Designing a minibinder against a Clp protease subunit

The target is the ATP-dependent Clp protease proteolytic subunit from Streptacidiphilus.

Target sequence: MPTDRLRDPFREQLLEQRVVTLTGPLDDTACAEAAAELLHLDRADPGRELSLYLNSSGGALTPLLGLVDVVRSLACPVQTVCLGHAERTAAVLLAVGTPGRRVVMPQARLLLAHPSPETEPDGHPLAAEELMHHADSWERRLRAVEALLAEVTGTSVERVRHDLEHGLAMGAEQAVGYGLADTIGRRPPNG

Starting binder sequence: MDENSKAWAELYQRIAKTIGEQNPEFKEEVEKVLKEIEDMDDPFEIRRKIKKLLKKYREKKKKKQ

Folding the sequences together gives this model.
């Protein structure tokens, strides 16, 4: 059976269970769709938990920060769950879940590392000051991510900056120890 | 080492080159920094060295205003 038609009904079934999924790149479209879904679910039942399932290598910094603002604005508690992997900006989304409700699955892989810089607009020569303003904008967004991660993990901003600059790969136990998540998800015993 | 760290280092190197091309008073300092970077393999050391140059550039531009 082709999966494209089933993806829309599958996503809708998860939404009925208050689960928003982010699988694959976190570009403008993916982040905007997730934000709209979270706001809709929050409005529909503002006291009931939402879940955000993550399986992503991350994406652009600006749509991430917009999505973080949405997540942190919700009235509902937000469970975040890392399924296969949460890298770069996706690791940030995991960590901004409601304290106590951030979950990594046992085989999950996480990576703290910088996102790639945006490519510059078109081929026109840029003045040094324009290039510096572009880089300053990116640096401000990176500093915002560093501060946010330090806040939600309890790790110093200096350590967060170091780990993002060098790249820090983690398994589930390390991610909990770092403060990116609170618990490791476990399957119930077969009974 | 993460490949995005290399992309960031390349961005900062382009900024430094552009400063030197567009501001004669900084040309010698930029060339010195770029020569020092040629021996570096670590993208974050490269980026940090260029950021020191950018800080000096900003400070001098601020004083002229």

Every structure and binding outcome here comes from computation rather than experiment.

1. In the binder's first helix, N4 hydrogen-bonds to the target's H114 backbone, I15 rests on target L131, I19 skims A128 and M132, and Q22 bonds to the L126 and A128 backbone. I'm curious: do N4→H, I15→W, I19→L and Q22→F together give firmer predicted binding? Result: No, far weaker. The model cannot place this mutant reliably. Bulky rings may crowd the interface, but no single mutation can be blamed.

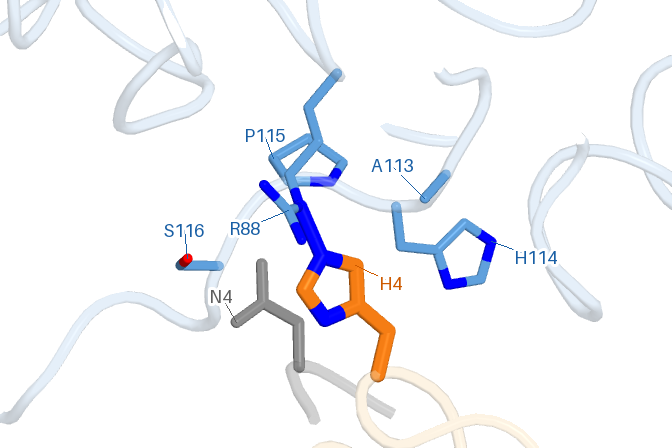
N4→H beside target H114, P115 and S116, with the old side chain gray, the new one orange and target residues blue. These views use one predicted model apiece and draw its polar contacts as dashes; a bond that most other predictions lack is treated as absent in the text.

2. Besides its hydrogen bond, binder N4 touches target P115 and S116. True or false: N4→S alone is predicted to bind less tightly. Result: False; it binds far more tightly in the model and becomes the parent sequence. Serine keeps the H114 bond and S116 contact, while binder M1 and Y57 gain packing against target H166 and E129. A smaller side chain may let the helix settle closer.

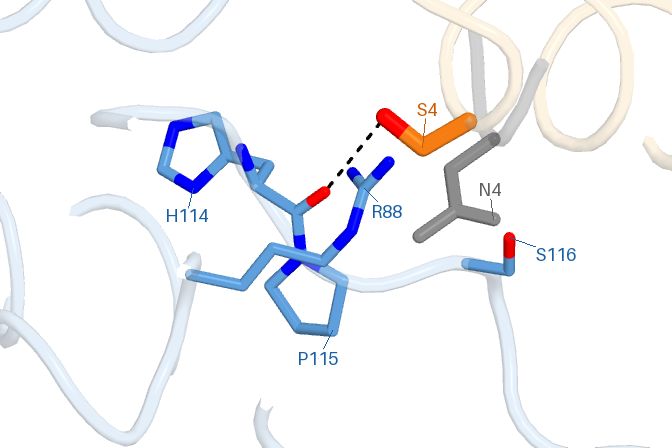
N4→S near target H114, P115 and S116.

3. Binder S4 bonds to target H114, and I19 grazes A128 and M132. In helix 3, F44 lies against target E165 and H166, while R58 touches M132 and pairs with D136. Does combining S4→Q, I19→W, F44→G and R58→F impair predicted binding? Result: Yes, severely, and no dependable complex emerges. Crowding, lost packing or the missing salt bridge could each contribute.

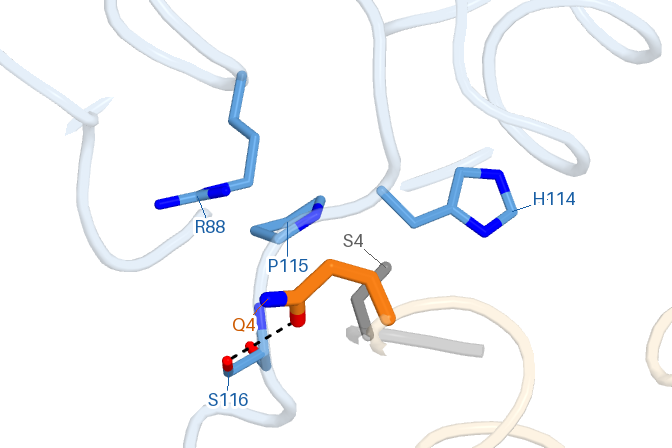
S4→Q near target R88, H114 and S116.

4. Binder S5, in helix 1, bonds to the backbone of target E165, which F44 also touches, while I19 lightly meets M132. What happens to predicted binding with S5→Y, I19→R and F44→T? Result: It likely drops sharply, with the binder's position left uncertain. Tyrosine may be too large so near the target backbone, though it is not tested alone.

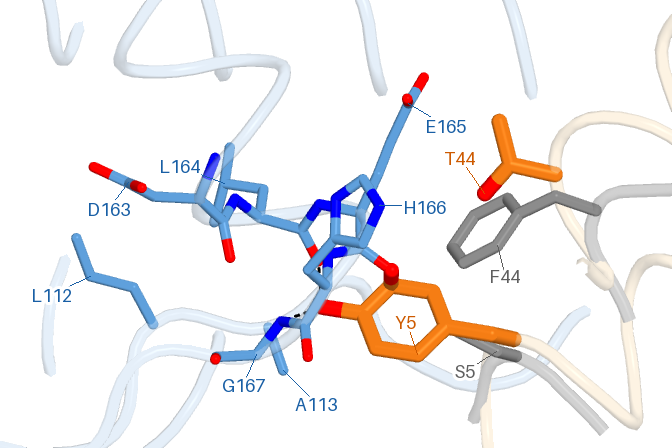
S5→Y and F44→T near target E165 and H166.

5. Binder S5, Y12 and Y57 hydrogen-bond to target E165, E139 and E129, respectively, and the tyrosines also cover A135 and M132. I was wondering whether S5→T, Y12→Q and Y57→W make a weaker binder in the model. Result: Yes, much weaker, with no trustworthy docked structure. Losing the ring at position 12 is one possible cause.

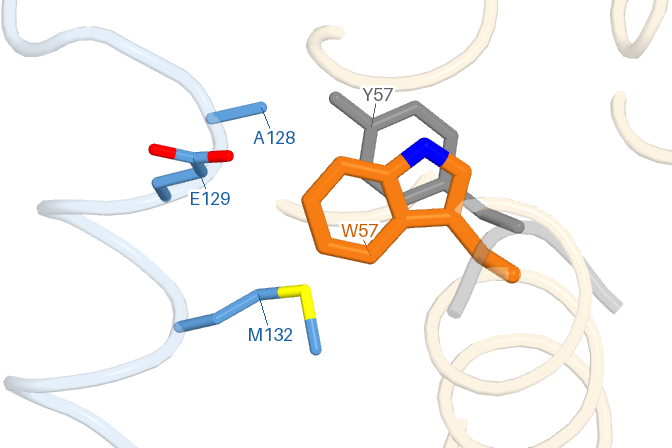
Y57→W near target A128, E129 and M132.

6. Binder S4 and Q22 bond to target backbone, while R47 and K51 in helix 3 form salt bridges with target E139. I'd like to know whether S4→T, Q22→R, R47→I and K51→G hold the target more firmly in the prediction. Result: No, far less firmly, and the model settles on no clear arrangement. Stripping away the positive partners of E139 is a plausible reason.

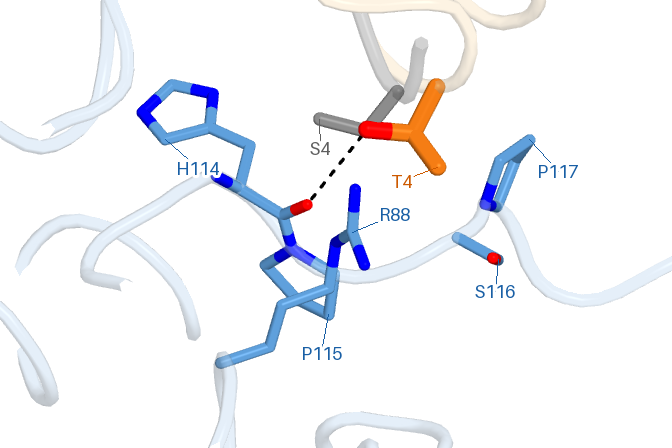
S4→T near target H114, P115 and S116.

7. Binder S5 makes a hydrogen bond to the backbone of target E165. True or false: S5→A loosens predicted binding. Result: False; it is roughly equal, and the parent sequence stays. Alanine only brushes E165, which suggests the bond is dispensable.

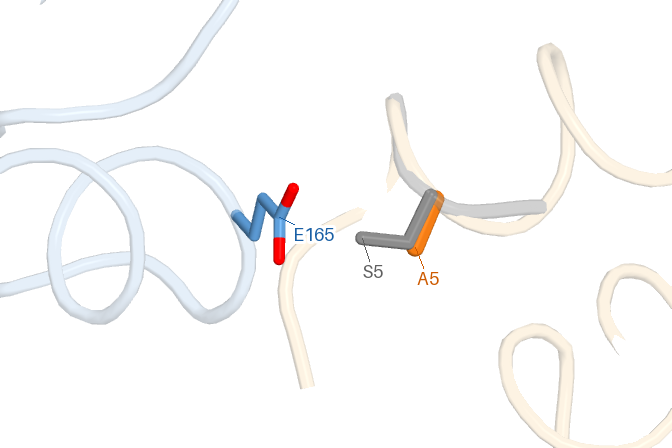
S5→A beside target E165.

8. In helix 1, binder A7 and L11 sit against target P117, with L11 also reaching W138. Binder Y57 meets target E129 and M132, while K60 has no lasting contact. Do A7→E, L11→F, Y57→F and K60→W impair predicted binding? Result: No; it is left about the same, and none is kept. E7 adds a bond to target S116, F11 trades W138 for A135, and F57 loses E129. Gains and losses may cancel.

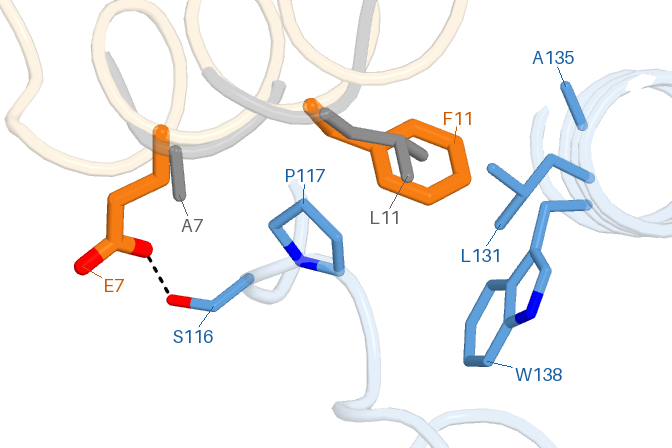
L11→F and A7→E near target S116, P117, A135 and W138.

9. Binder L11 touches target P117 and W138, T18 touches A128 and L131, Q22 bonds to the L126 and A128 backbone, and F44 covers E165 and H166. What happens to predicted binding with L11→F, T18→A, Q22→E and F44→V? Result: It likely goes up, and all four enter the parent sequence. F11 spans target P117, L131 and A135, A18 and E22 stay against A128, and V44 keeps the old packing partners. The ring may suit this nonpolar patch, but L11→F brought no net gain in mutant 8, so credit belongs to the set.

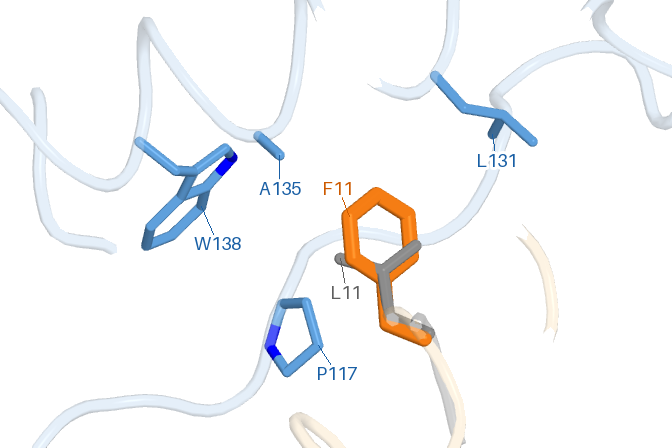
L11→F among target P117, L131, A135 and W138.

10. Along helix 1, binder R14 pairs with target E120, I15 lies on L131 and M132, and I19 skims A128 and M132. Might R14→N, I15→V and I19→T make a weaker predicted binder? Result: Yes, a weaker one. T19 settles against target A128, but the salt bridge disappears, V15 misses M132 and F11 leaves L131. The shorter side chains probably cover the surface less well.

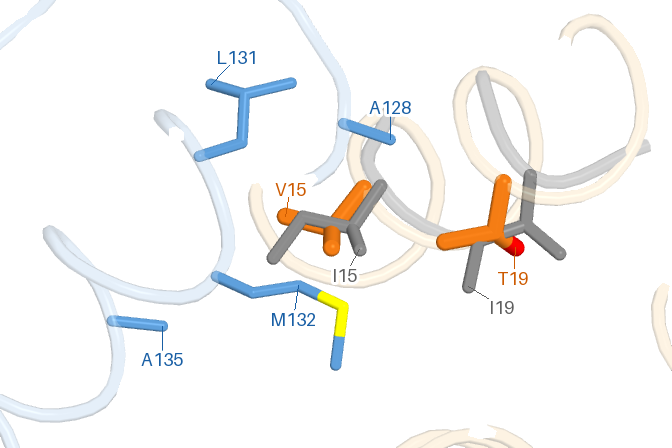
I15→V and I19→T near target A128, L131 and M132.

11. Binder E59, in helix 3, has no persistent contact with the target. I'm curious whether E59→K firms up predicted binding. Result: No, it is about as firm, and the mutation is dropped. Lysine finds no partner either, which probably explains why reversing the charge matters little.

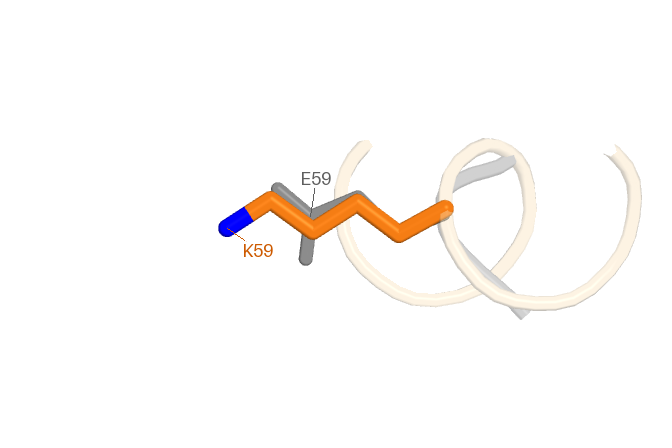
E59→K, with no target residue close enough to draw.

12. Binder K56, on the same helix, also stays clear of the target. True or false: K56→E is predicted to bind less tightly. Result: False; it is roughly equal, and the parent sequence stands. E56 stays clear too. Neighboring Y57 loses its bond to target E129, apparently at little cost.

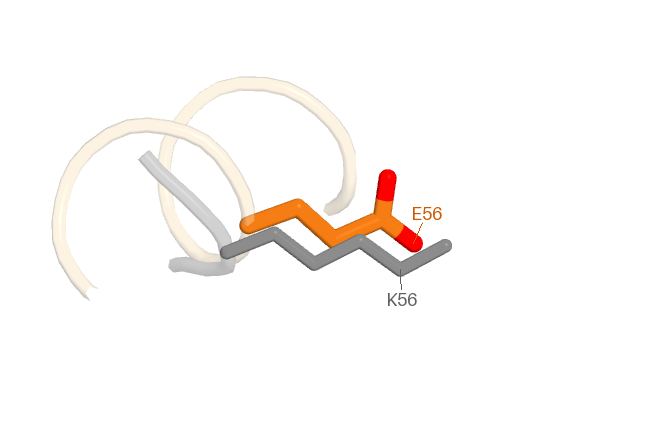
K56→E, with no target residue nearby.

13. Binder loop residue D42 grazes target H166, R47 now pairs with E165, and L54 in helix 3 brushes M132. Do D42→K, R47→Q and L54→E impair predicted binding? Result: Yes, it is impaired. Q47 bonds to target E139 but forms no salt bridge, and E54 lands near the negative D136. Binder W8 and F11 also lose packing. Removing positive charge and adding negative charge probably suits this acidic stretch poorly.

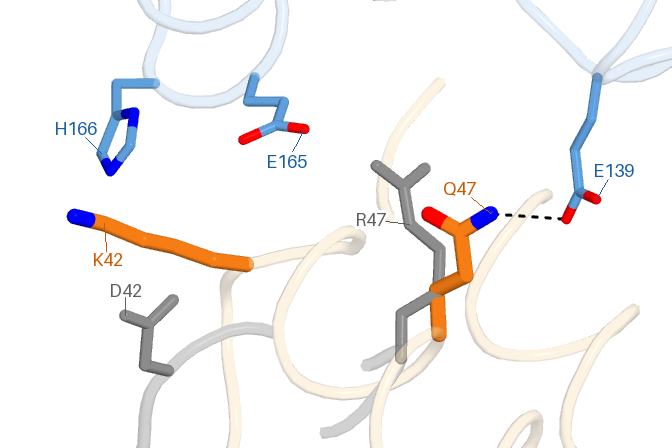
R47→Q and D42→K near target E139, E165 and H166.

14. Binder F11 covers target P117, L131 and A135, while V44, R47 and, faintly, R48 meet target E165. What happens to predicted binding with F11→M, V44→N, R47→H and R48→N? Result: It likely falls a long way. M11 and N48 keep no stable contact, N44 only skims E165, and H47 swaps the salt bridge for a hydrogen bond to E139. Weakening both helices' contacts at once may explain the large loss.

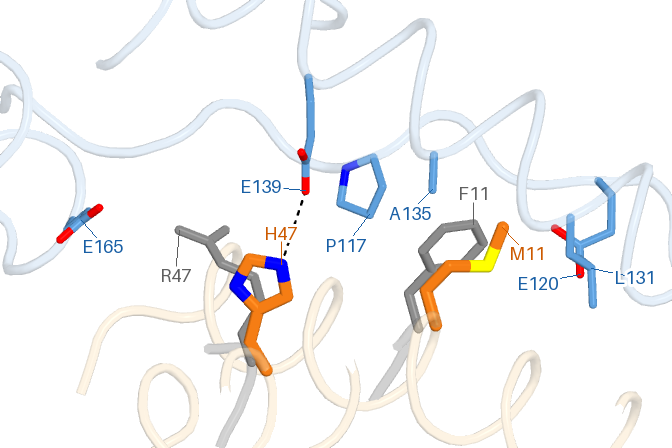
F11→M and R47→H near target P117, A135, E139 and E165.

15. Binder E3 in helix 1, and I50 and K60 in helix 3, make no regular contact with the target. I was wondering whether E3→P, I50→L and K60→W weaken predicted binding. Result: Not weaker; stronger, in fact, and all three join the parent sequence. The contacts don't explain it: the new residues stay off the target, F11 loses L131 and Y57 loses its E129 bond. Proline may steady the start of the helix, but that is a guess.

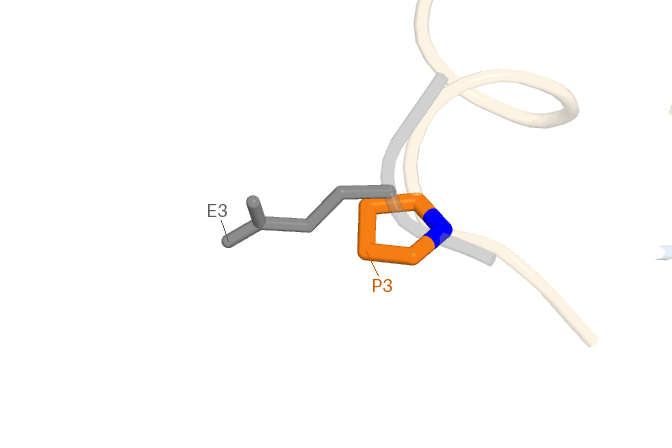
E3→P, with no target residue within drawing range.

16. In the binder's opening loop, D2 pairs with target R88, touches A113 and shares a backbone bond with H166. Binder A7 meets target P117, V44 meets E165 and H166, and L54 grazes M132. I'm curious: do D2→W, A7→S, V44→I and L54→H give firmer predicted binding? Result: No, less firm. S7, I44 and H54 keep or add packing, but W2 merely brushes H166. Losing the aspartate's interactions is the likeliest cause.

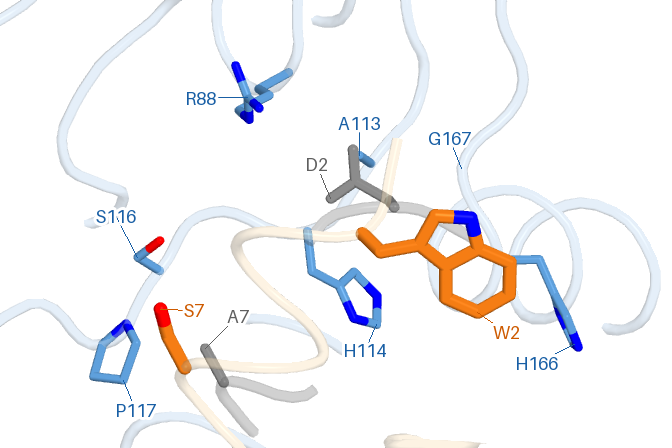
D2→W and A7→S near target R88, A113, P117 and H166.

17. Binder W8, in helix 1, bonds to the target's P115 backbone and nestles among S116, P117, W138 and L142. Binder F11 covers target P117 and A135, and V44 touches E165 and H166. True or false: W8→H, F11→L and V44→R lower predicted binding. Result: True. H8 keeps the bond but loses S116 and L142, and L11 loses P117. R44 gains a bond to the H166 backbone, while binder M1 and D2 slip away from that residue. The smaller side chains at 8 and 11 probably underfill their site.

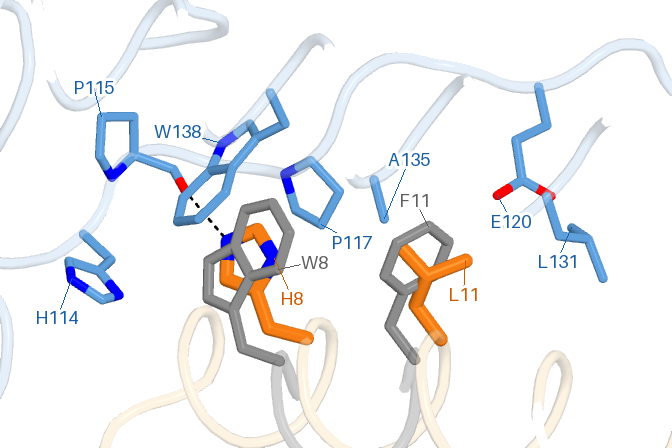
W8→H and F11→L near target P115, P117, A135 and W138.

The best design overall is mutant 15, which carries E3→P, N4→S, L11→F, T18→A, Q22→E, F44→V, I50→L and K60→W. It is predicted to bind far better than the starting binder, with a confidently modelled interface.

Final binder sequence: MDPSSKAWAEFYQRIAKAIGEENPEFKEEVEKVLKEIEDMDDPVEIRRKLKKLLKKYREWKKKKQ

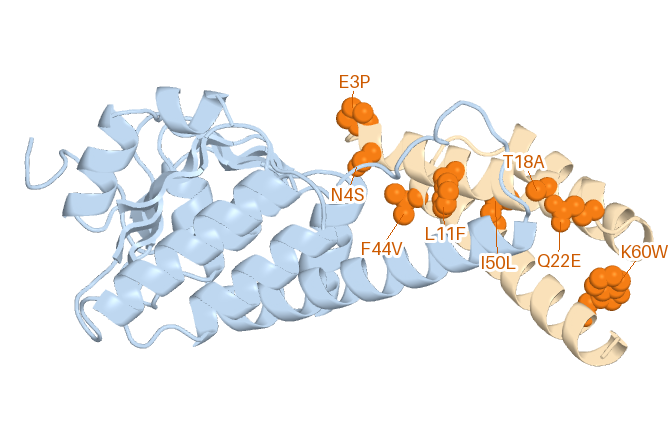
The final complex, with the target pale blue, the binder pale orange and side chains that differ from the start shown as orange spheres.

So what does this target want? Near its loop at H114 to P117, the predictions favor a small serine at binder position 4, the only improvement traced to a single mutation. The other preferences are inferred from grouped mutations and modelled contacts: an aspartate at 2 for target R88, large aromatics at 8, 11 and 12 over P117, A135 and W138, and isoleucines at 15 and 19 against L131 and M132. Valine is enough at 44, beside target E165 and H166.

The predictions also favor positive side chains facing the target's acidic residues, with binder R14 at E120, R47 and K51 at E139, R48 at E165 and R58 at D136. They argue against removing those charges, adding an acid at 54, shrinking W8 or putting bulk at 4 and 5. Alanine at 5 and charge reversals at 56 and 59 make little predicted difference.